# Designing a nanobody against a halobacterial output domain-containing protein

The target is a halobacterial output domain-containing protein from Natrialbaceae.

Target sequence: MNTLINADDSSTAVTSAITADWDADTENTPVYAIVFAVAEAEGVDPVDLPPLYETIDPEALNDLLSSRDDSTVATVEFEYAGYAVTVSGEGTVTVRSDSP

Starting nanobody binder, numbered sequentially rather than by an antibody scheme: EVQLVESGGGVVQPGGSLRLSCAASGFTISSYGMHWVRQAPGKGPEWVSSIIGDGAIKLYADSVKGRFTISRDNSKNTLYLQMNSLRPEDTALYYCARTPPSSDNFPPQLDAIDYSSQGTLVTVSS

In silico complex, binder last:
């Protein structure tokens, strides 16, 4: 009996949300984190997703979040591959399967 | 002639809500980047929120995220800012602005704004 594991499964009643981190100082850019989180949500390889640039300029998105001079955090919200994506300047990407 | 006319400002208590409107004429609002900017007394302009890319991309300053919502109504050619959970530091002159269509505007730059409204005063005080 996997009681400890099953006891915590009730907390997974939260629907279709995947959270990933990004880091301005590494190869784990906002764009990389978005594509991989959405691929995980869809259950496919990243190459099977639509190109992100058809939705949002990936270079501009990385530049916006990586080049901030003060601690002001911006939030960007958009839909990609049918998923609602929220990217924070604090290093978080959230992917949800249902657009509100 | 291009015009942007805002309304909905006023005096509200902390924790209250206001909805600002910005009616556009002389252009189709859905074809441009649309933005809200505010200016508190004695301070420079502060970008608040943008809606761009066919209305598919919304951006918010950290100071307003989770409290403000930007939207468009294309049938009325009108931009909105729903402001909830208002705080005294939200007191400012609020105006709307547009930028030419461009896939590269992140975040909106004040230099790219070609038209803006006169502004409507929002005062949050008890």
């Amino acid at each position: 009996m996997n009681t400890l594991i099953n006891a915590d499964d009730s907390s997974t009643a939260v629907t279709s949300a995947i959270t990933a981190d990004w880091d301005a100082d590494t190869e784990n850019t906002p764009v990389y984190a978005i594509v991989f989180a959405v691929a995980e949500a869809e259950g496919v390889d990243p190459v099977d997703l639509p190109p992100l640039y058809e939705t949002i300029d990936p270079e501009a998105l990385n530049d916006l979040l990586s080049s901030r001079d003060d601690s002001t955090v911006a939030t960007v919200e958009f839909e990609y591959a049918g998923y609602a994506v929220t990217v924070s300047g604090e290093g978080t990407v959230t992917v949800r399967s249902d657009s509100p | 002639e291009v015009q942007l006319v805002e309304s909905g400002g006023g005096v509200v208590q902390p924790g209250g809500s206001l909805r600002l409107s910005c009616a556009a004429s002389g252009f189709t609002i859905s074809s441009y980047g649309m933005h809200w900017v505010r200016q508190a007394p004695g301070k420079g302009p502060e970008w608040v929120s943008s809606i761009i890319g066919d209305g598919a991309i919304k951006l918010y300053a950290d100071s307003v995220k989770g409290r403000f919502t930007i939207s468009r109504d294309n049938s009325k050619n009108t931009l909105y800012l729903q402001m909830n959970s208002l705080r005294p530091e939200d007191t400012a002159l609020y105006y709307c602005a547009r930028t030419p269509p461009s896939s590269d505007n992140f975040p909106p730059q004040l230099d790219a704004i070609d038209y803006s409204s006169q502004g409507t005063l929002v005062t949050v005080s008890s």

All structures and binding effects here are computed rather than measured, so they may be mistaken.

## p.Gly55Lys, p.Asp104Asn and p.Phe106Leu

Q: The binder's Phe106 rests against target Ile56, Ala60 and Leu64, while its Gly55 and Asp104 make no lasting contact. Might this candidate be expected to bind more poorly?

A: No; it is predicted to bind far better and becomes the running best. Leu106 keeps target Ile56 and Leu64, Lys55 grazes target Glu54 and Thr55, and Asn104 stays free. Added positive charge may suit this acidic target, though no single substitution can be credited.

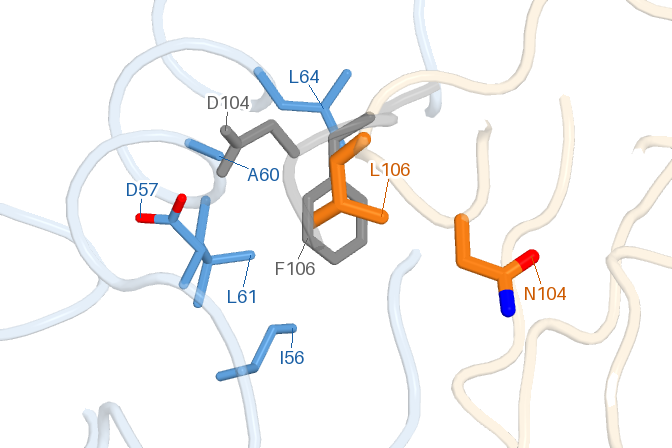
Binder p.Phe106Leu and p.Asp104Asn with target Ile56, Ala60 and Leu64, showing old side chains in gray, new in orange and target residues in blue. Only one of the repeated predictions is pictured each time, with dashes for its possible hydrogen bonds; only those that persist from model to model count as bonds in the text.

## p.Leu59Tyr, p.Pro107Tyr and p.Pro108Leu

Q: Binder Leu59 contacts target Val73 and Val76, Pro107 meets target Leu64, and Pro108 grazes target Val73. Tell me whether these substitutions affect binding.

A: They seem to: predicted binding weakens greatly. Tyr59 touches target Leu64 and Val76, but binder positions 106 and 107 both lose Leu64. The tyrosines may crowd this hydrophobic patch.

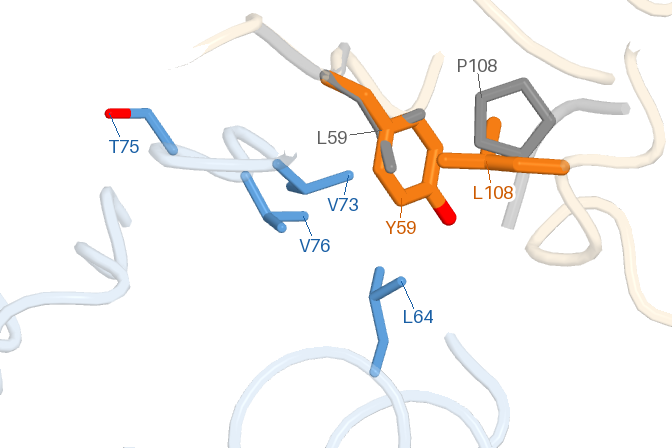
Binder p.Leu59Tyr and p.Pro108Leu with target Leu64, Val73 and Val76.

## p.Lys58Leu, p.Pro101Ser and p.Gln109Asp

Q: Of these binder residues, only Lys58 engages, through a backbone-to-backbone hydrogen bond with target Glu77. True or false: this candidate would boost affinity.

A: False; predicted affinity stays level, and the running best stands. Leu58 keeps the bond, which needs no particular side chain. It also leans on target Glu77 while binder Tyr60 stops doing so, perhaps an even trade.

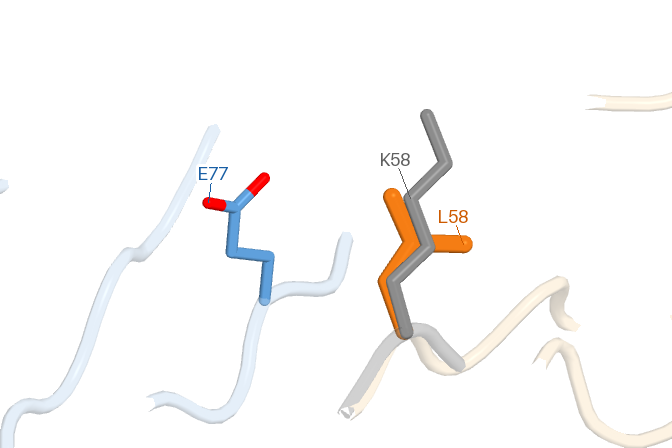
Binder p.Lys58Leu with target Glu77.

## p.Lys55Asn, p.Leu59Asn and p.Pro107Val

Q: Binder Lys55 skims target Glu54 and Thr55, Leu59 covers target Val73 and Val76, and Pro107 meets target Leu64. Might this candidate bind more poorly?

A: Yes, much poorer binding is expected. No reliable bound arrangement emerges. Placing polar asparagine against the target's valines is a plausible cost.

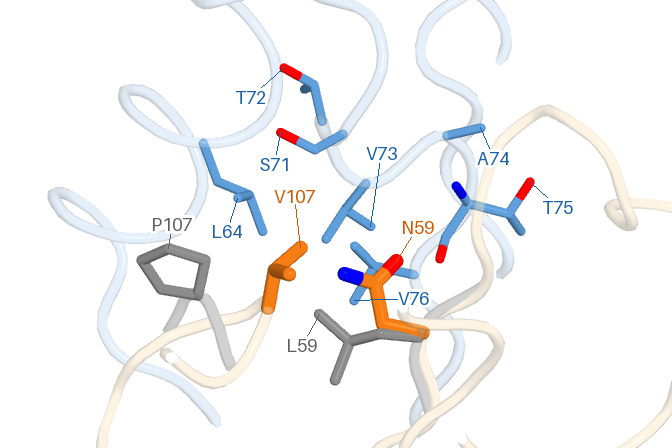
Binder p.Leu59Asn and p.Pro107Val, overlaid on the earlier pose, with target Leu64, Val73 and Val76.

## p.Ser31Asp, p.Ala56Gly and p.Leu106Phe

Q: Binder Leu106 contacts target Ile56 and Leu64, Ala56 brushes target Glu77, and Ser31 has no steady partner. Tell me whether these substitutions affect binding.

A: They don't appear to in the prediction, so none is kept. Phe106 additionally reaches target Ala60, Leu61 and Val76, yet either hydrophobic side chain seems adequate here.

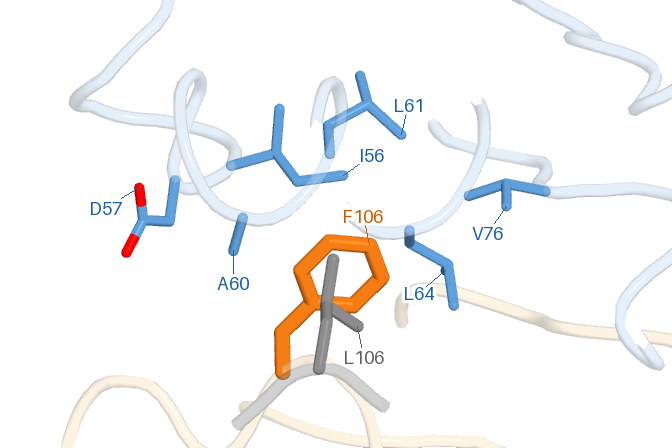
Binder p.Leu106Phe with target Ile56, Ala60, Leu61, Leu64 and Val76.

## p.Asp54Ser, p.Lys55Asn and p.Ala56Gly

Q: Binder Asp54 is unengaged, Lys55 grazes target Glu54 and Thr55, and Ala56 brushes target Glu77. True or false: this candidate would boost affinity.

A: False; predicted affinity goes down, although Asn55 hydrogen-bonds to the backbone of target Thr55. Losing a positive charge near target Glu54 may outweigh that bond.

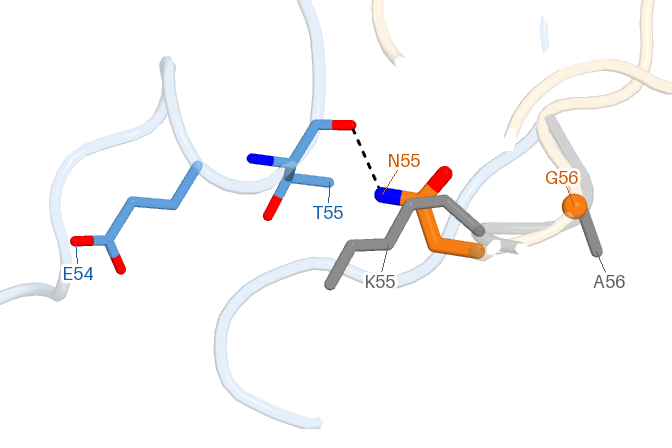
Binder p.Lys55Asn and p.Ala56Gly with target Glu54 and Thr55.

## p.Asp54Glu, p.Lys58Thr and p.Pro101Leu

Q: Binder Lys58 pairs its backbone with target Glu77, while Asp54 and Pro101 lack steady partners. Might this candidate bind more poorly?

A: Yes, far poorer binding is expected, and the binder's placement is uncertain. The earlier contacts do not explain so large a drop.

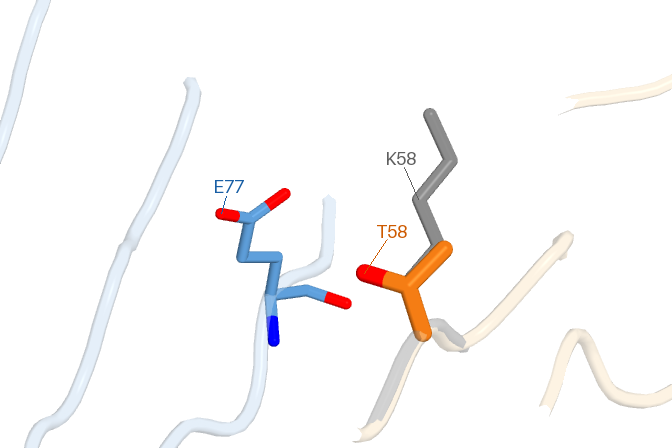
Binder p.Lys58Thr, overlaid on the earlier pose, with target Glu77.

## p.Lys58Leu, p.Pro100Gly and p.Pro107Asp

Q: Binder Lys58 bonds to the backbone of target Glu77, Pro107 rests on target Leu64, and Pro100 makes no lasting contact. Tell me whether these substitutions affect binding.

A: They seem to: predicted binding improves, and this becomes the running best. Leu58 keeps the bond and lies against target Glu77, while Asp107 retains target Leu64. Binder Trp47 and Pro108 now settle onto target Thr72 and Val73, respectively. Removing two rigid prolines may let the loop fit more closely, though the effects cannot be separated.

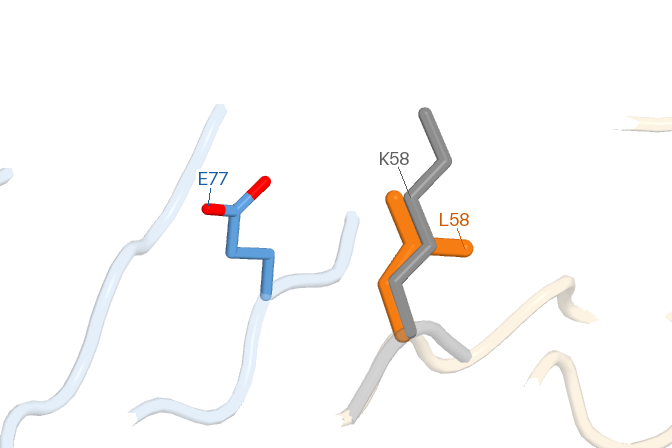
Binder p.Lys58Leu with target Glu77.

## p.Leu59Trp, p.Asp107Ile and p.Pro108Asn

Q: Binder Leu59, Asp107 and Pro108 touch target Val76, Leu64 and Val73, respectively. True or false: this candidate would boost affinity.

A: False; predicted affinity falls sharply, with no dependable model of the complex. Tryptophan may be too bulky for leucine's space.

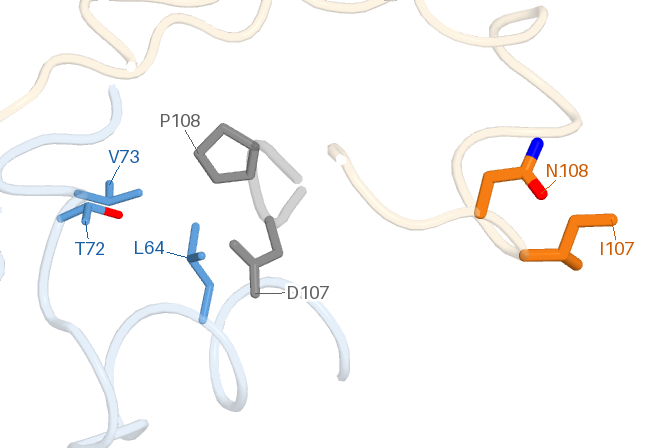
Binder p.Pro108Asn and p.Asp107Ile, overlaid on the earlier pose, with target Leu64, Thr72 and Val73.

## p.Ser102Asp, p.Ser103Pro and p.Asn105Ala

Q: None of these binder residues touches the target consistently. Might this candidate bind more poorly?

A: No; predicted binding is similar, and the running best stays. The new residues also lack partners, which probably explains the tolerance, although binder Leu106 loses target Leu64.

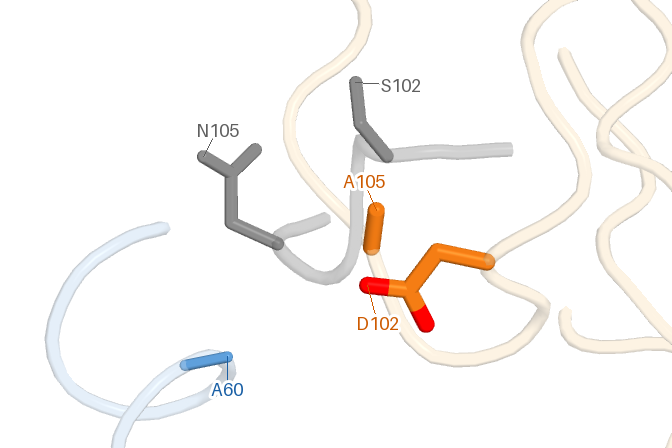
Binder p.Asn105Ala and p.Ser102Asp with target Ala60.

## p.Leu58Asp, p.Leu59Val and p.Asp107Glu

Q: Binder Leu58, Leu59 and Asp107 lie against target Glu77, Val76 and Leu64, respectively. Tell me whether these substitutions affect binding.

A: They seem to: predicted binding weakens severely, leaving no trustworthy pose. Asp58 may repel target Glu77, and the shorter Val59 may fill its space poorly.

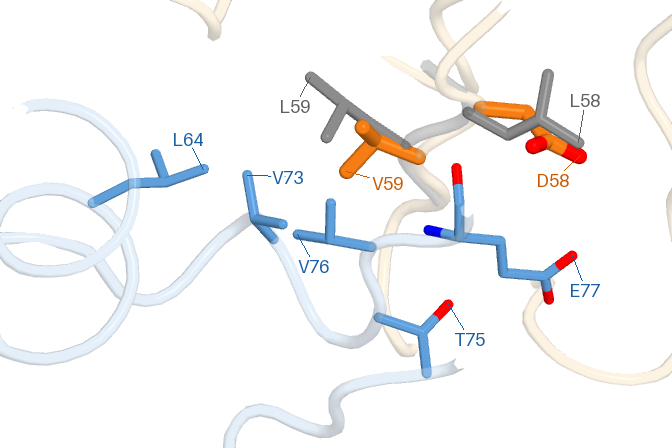
Binder p.Leu59Val and p.Leu58Asp, overlaid on the earlier pose, with target Val76 and Glu77.

## p.Lys55Asp, p.Leu58Phe and p.Asp107Asn

Q: Binder Lys55, Leu58 and Asp107 meet target Thr55, Glu77 and Leu64, respectively. True or false: this candidate would boost affinity.

A: False; computed affinity drops steeply. Phe58 preserves leucine's contacts, but Asp55 only skims target Glu54 and Thr55, and Asn107 disengages. Binder Tyr60 and Pro108 also lose packing. Repulsion between Asp55 and target Glu54 may contribute.

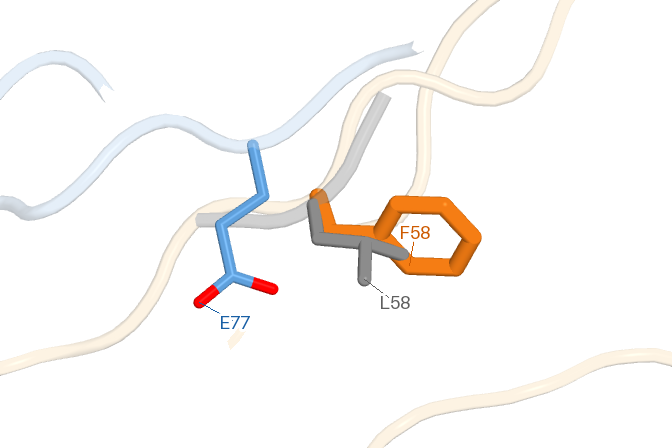
Binder p.Leu58Phe with target Glu77.

## p.Leu58Ile, p.Leu59Ile and p.Asn105Ser

Q: Binder Leu58 and Leu59 rest on target Glu77 and Val76, while Asn105 is free. Might this candidate bind more poorly?

A: Yes, poorer binding is expected. Ile58 keeps only the backbone bond, and Ser105 grazes target Ala60. Ile59 adds target Val73, which binder Pro108 loses. Side-chain branching seems to matter even at equal size.

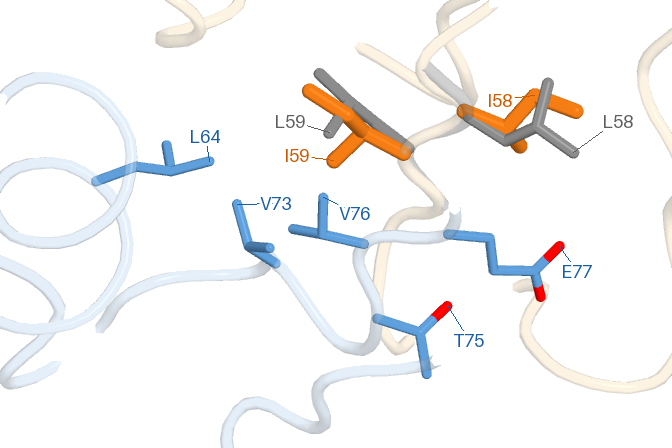
Binder p.Leu59Ile and p.Leu58Ile with target Val73, Val76 and Glu77.

## p.Ile57Met, p.Leu58Asn and p.Leu106Met

Q: Binder Ile57 touches target Ile56, Leu58 pairs with target Glu77, and Leu106 covers target Ile56, Ala60, Leu61 and Leu64. Tell me whether these substitutions affect binding.

A: They seem to: modelled binding is far weaker, with no convincing placement. Two flexible methionines may hold target Ile56 less snugly.

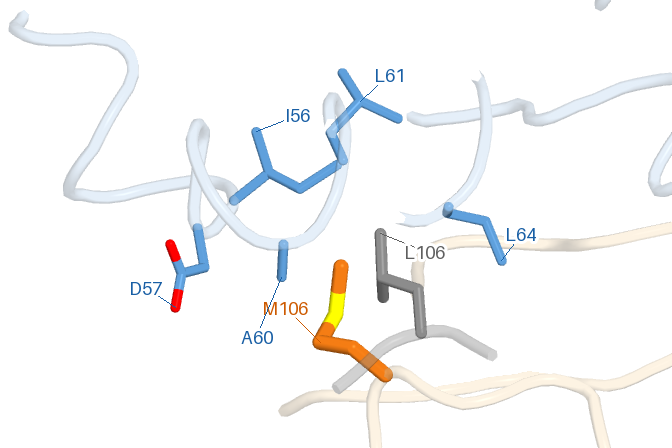
Binder p.Leu106Met with target Ile56, Ala60, Leu61 and Leu64.

## p.Leu59Thr, p.Leu106Phe and p.Pro108Leu

Q: Binder Leu59 and Pro108 contact target Val76 and Val73, while Leu106 spans target Ile56, Ala60, Leu61 and Leu64. True or false: this candidate would boost affinity.

A: False; predicted affinity goes far down. Thr59 keeps target Val76, Phe106 reaches only target Ile56 and Ala60, and Leu108 shifts to target Leu64. Binder Trp47 loses target Thr72. Since an earlier candidate tolerates Phe106, the other two substitutions are likelier causes.

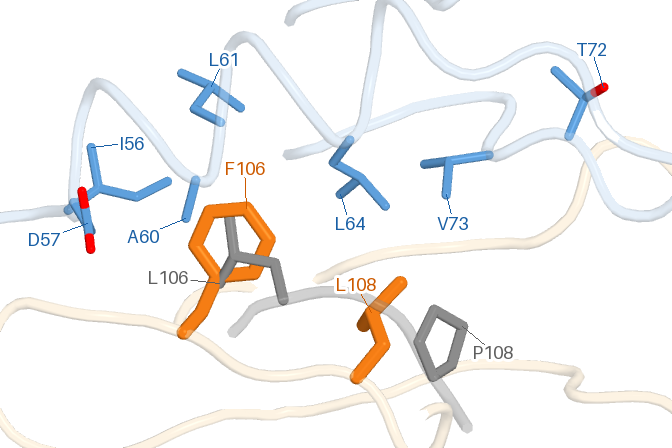
Binder p.Leu106Phe and p.Pro108Leu with target Ile56, Ala60, Leu64 and Val73.

## p.Lys55Leu, p.Leu58Asn and p.Asp107Leu

Q: Binder Lys55, Leu58 and Asp107 sit against target Thr55, Glu77 and Leu64, respectively. Might this candidate bind more poorly?

A: Yes, much poorer binding is expected. Both new leucines keep the old partners, while Asn58 retains only the backbone bond. That lost packing may contribute, but the contacts hardly explain the size of the decline.

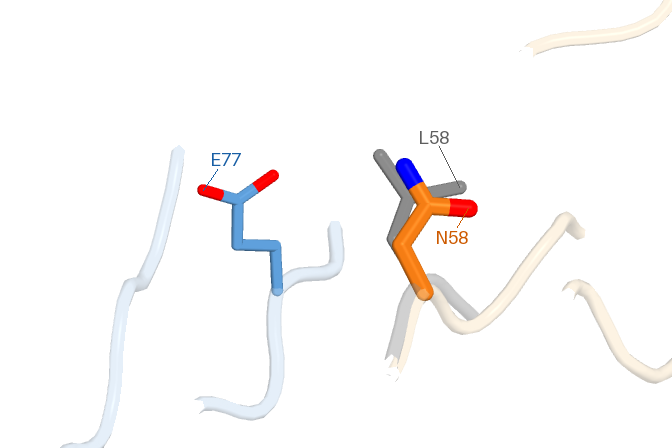
Binder p.Leu58Asn with target Glu77.

## p.Lys55Gly, p.Ile57Thr and p.Pro108Thr

Q: Binder Lys55, Ile57 and Pro108 touch target Thr55, Ile56 and Val73, respectively. Tell me whether these substitutions affect binding.

A: They seem to: predicted binding weakens greatly, and no credible complex emerges. Smaller or more polar residues probably give up hydrophobic contact.

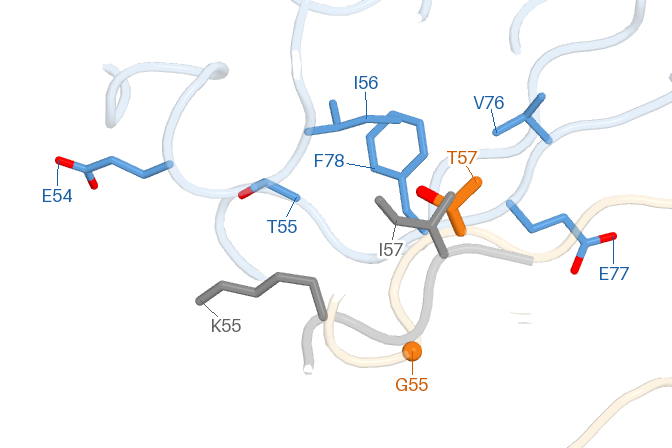
Binder p.Ile57Thr and p.Lys55Gly, overlaid on the earlier pose, with target Glu54, Thr55 and Ile56.

## p.Ile57Phe, p.Leu58Val and p.Leu59Ala

Q: Binder Ile57, Leu58 and Leu59 meet target Ile56, Glu77 and Val76, respectively. True or false: this candidate would boost affinity.

A: False; computed affinity falls heavily, and the pose is too uncertain to show contacts. Alanine may leave a gap over target Val76.

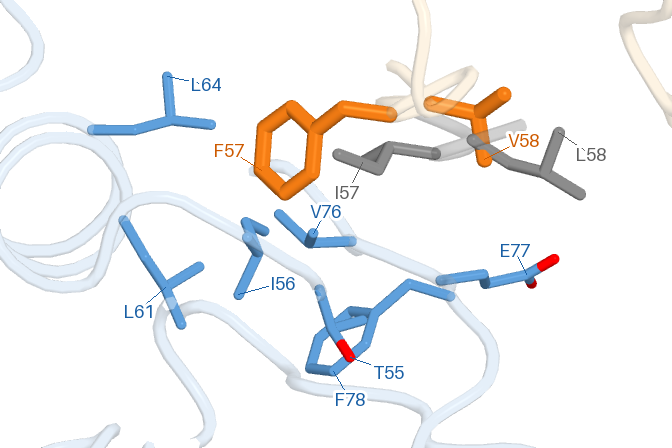
Binder p.Ile57Phe and p.Leu58Val with target Ile56, Val76 and Glu77.

## p.Ile57Phe, p.Leu58Phe and p.Asn105Asp

Q: Binder Ile57 and Leu58 contact target Ile56 and Glu77, while Asn105 has no steady partner. Might this candidate bind more poorly?

A: Yes, far poorer binding is expected. Phe57 spreads across target Thr55, Ile56 and Phe78, and Phe58 keeps target Glu77. However, binder Lys55 loses target Thr55, and Leu106 loses target Ala60. The ring at 57 may displace its neighbors.

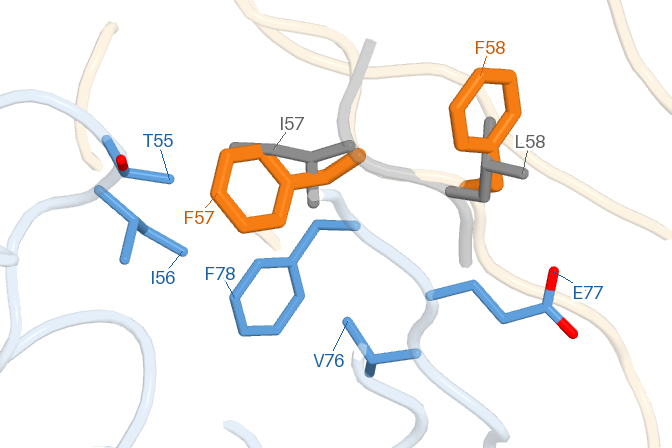
Binder p.Ile57Phe and p.Leu58Phe with target Thr55, Ile56, Glu77 and Phe78.

## What this target wants from a binder

The best design overall carries p.Gly55Lys, p.Lys58Leu, p.Pro100Gly, p.Asp104Asn, p.Phe106Leu and p.Pro107Asp. It is predicted to bind far better than the start, with moderate confidence in its interface.

Final sequence: EVQLVESGGGVVQPGGSLRLSCAASGFTISSYGMHWVRQAPGKGPEWVSSIIGDKAILLYADSVKGRFTISRDNSKNTLYLQMNSLRPEDTALYYCARTGPSSNNLDPQLDAIDYSSQGTLVTVSS

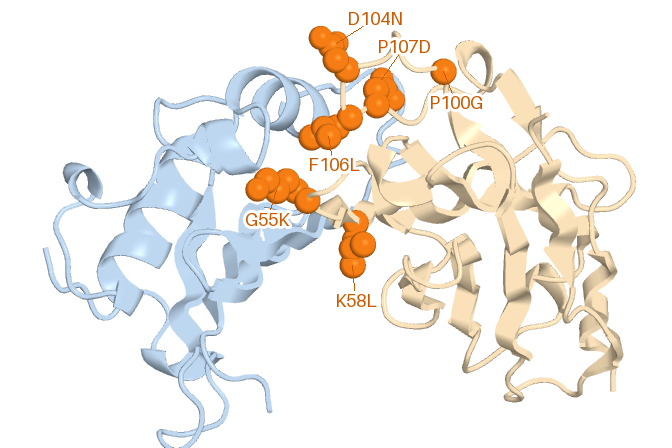
The final complex, with the target pale blue, the binder pale orange and side chains that differ from the start as orange spheres.

The predictions favor a binder strand paired with the target's strand: the backbone of Leu58 bonds to target Glu77, and that of Tyr60 to target Ala74 and Thr75. Hydrophobic contacts surround this pairing, with binder Ile57 on target Ile56, Leu59 on target Val76, and Trp47 and Pro108 on target Val73. Leucine or phenylalanine at binder position 106 covers target Ile56 and the helix bearing Ala60, Leu61 and Leu64.

Elsewhere on the binder, they favor lysine at 55, leucine or lysine at 58, and aspartate or proline at 107. Binder Lys65 forms a salt bridge with target Glu90, which also lies near the like-charged binder Asp62; neither binder position is tested.

The predictions argue against acidic residues at binder positions 55 and 58, and against replacing Ile57, Leu59 or Pro108, even with other hydrophobic residues. Because substitutions always come in groups, these preferences are inferences, but a close fit appears to count for more than extra bulk.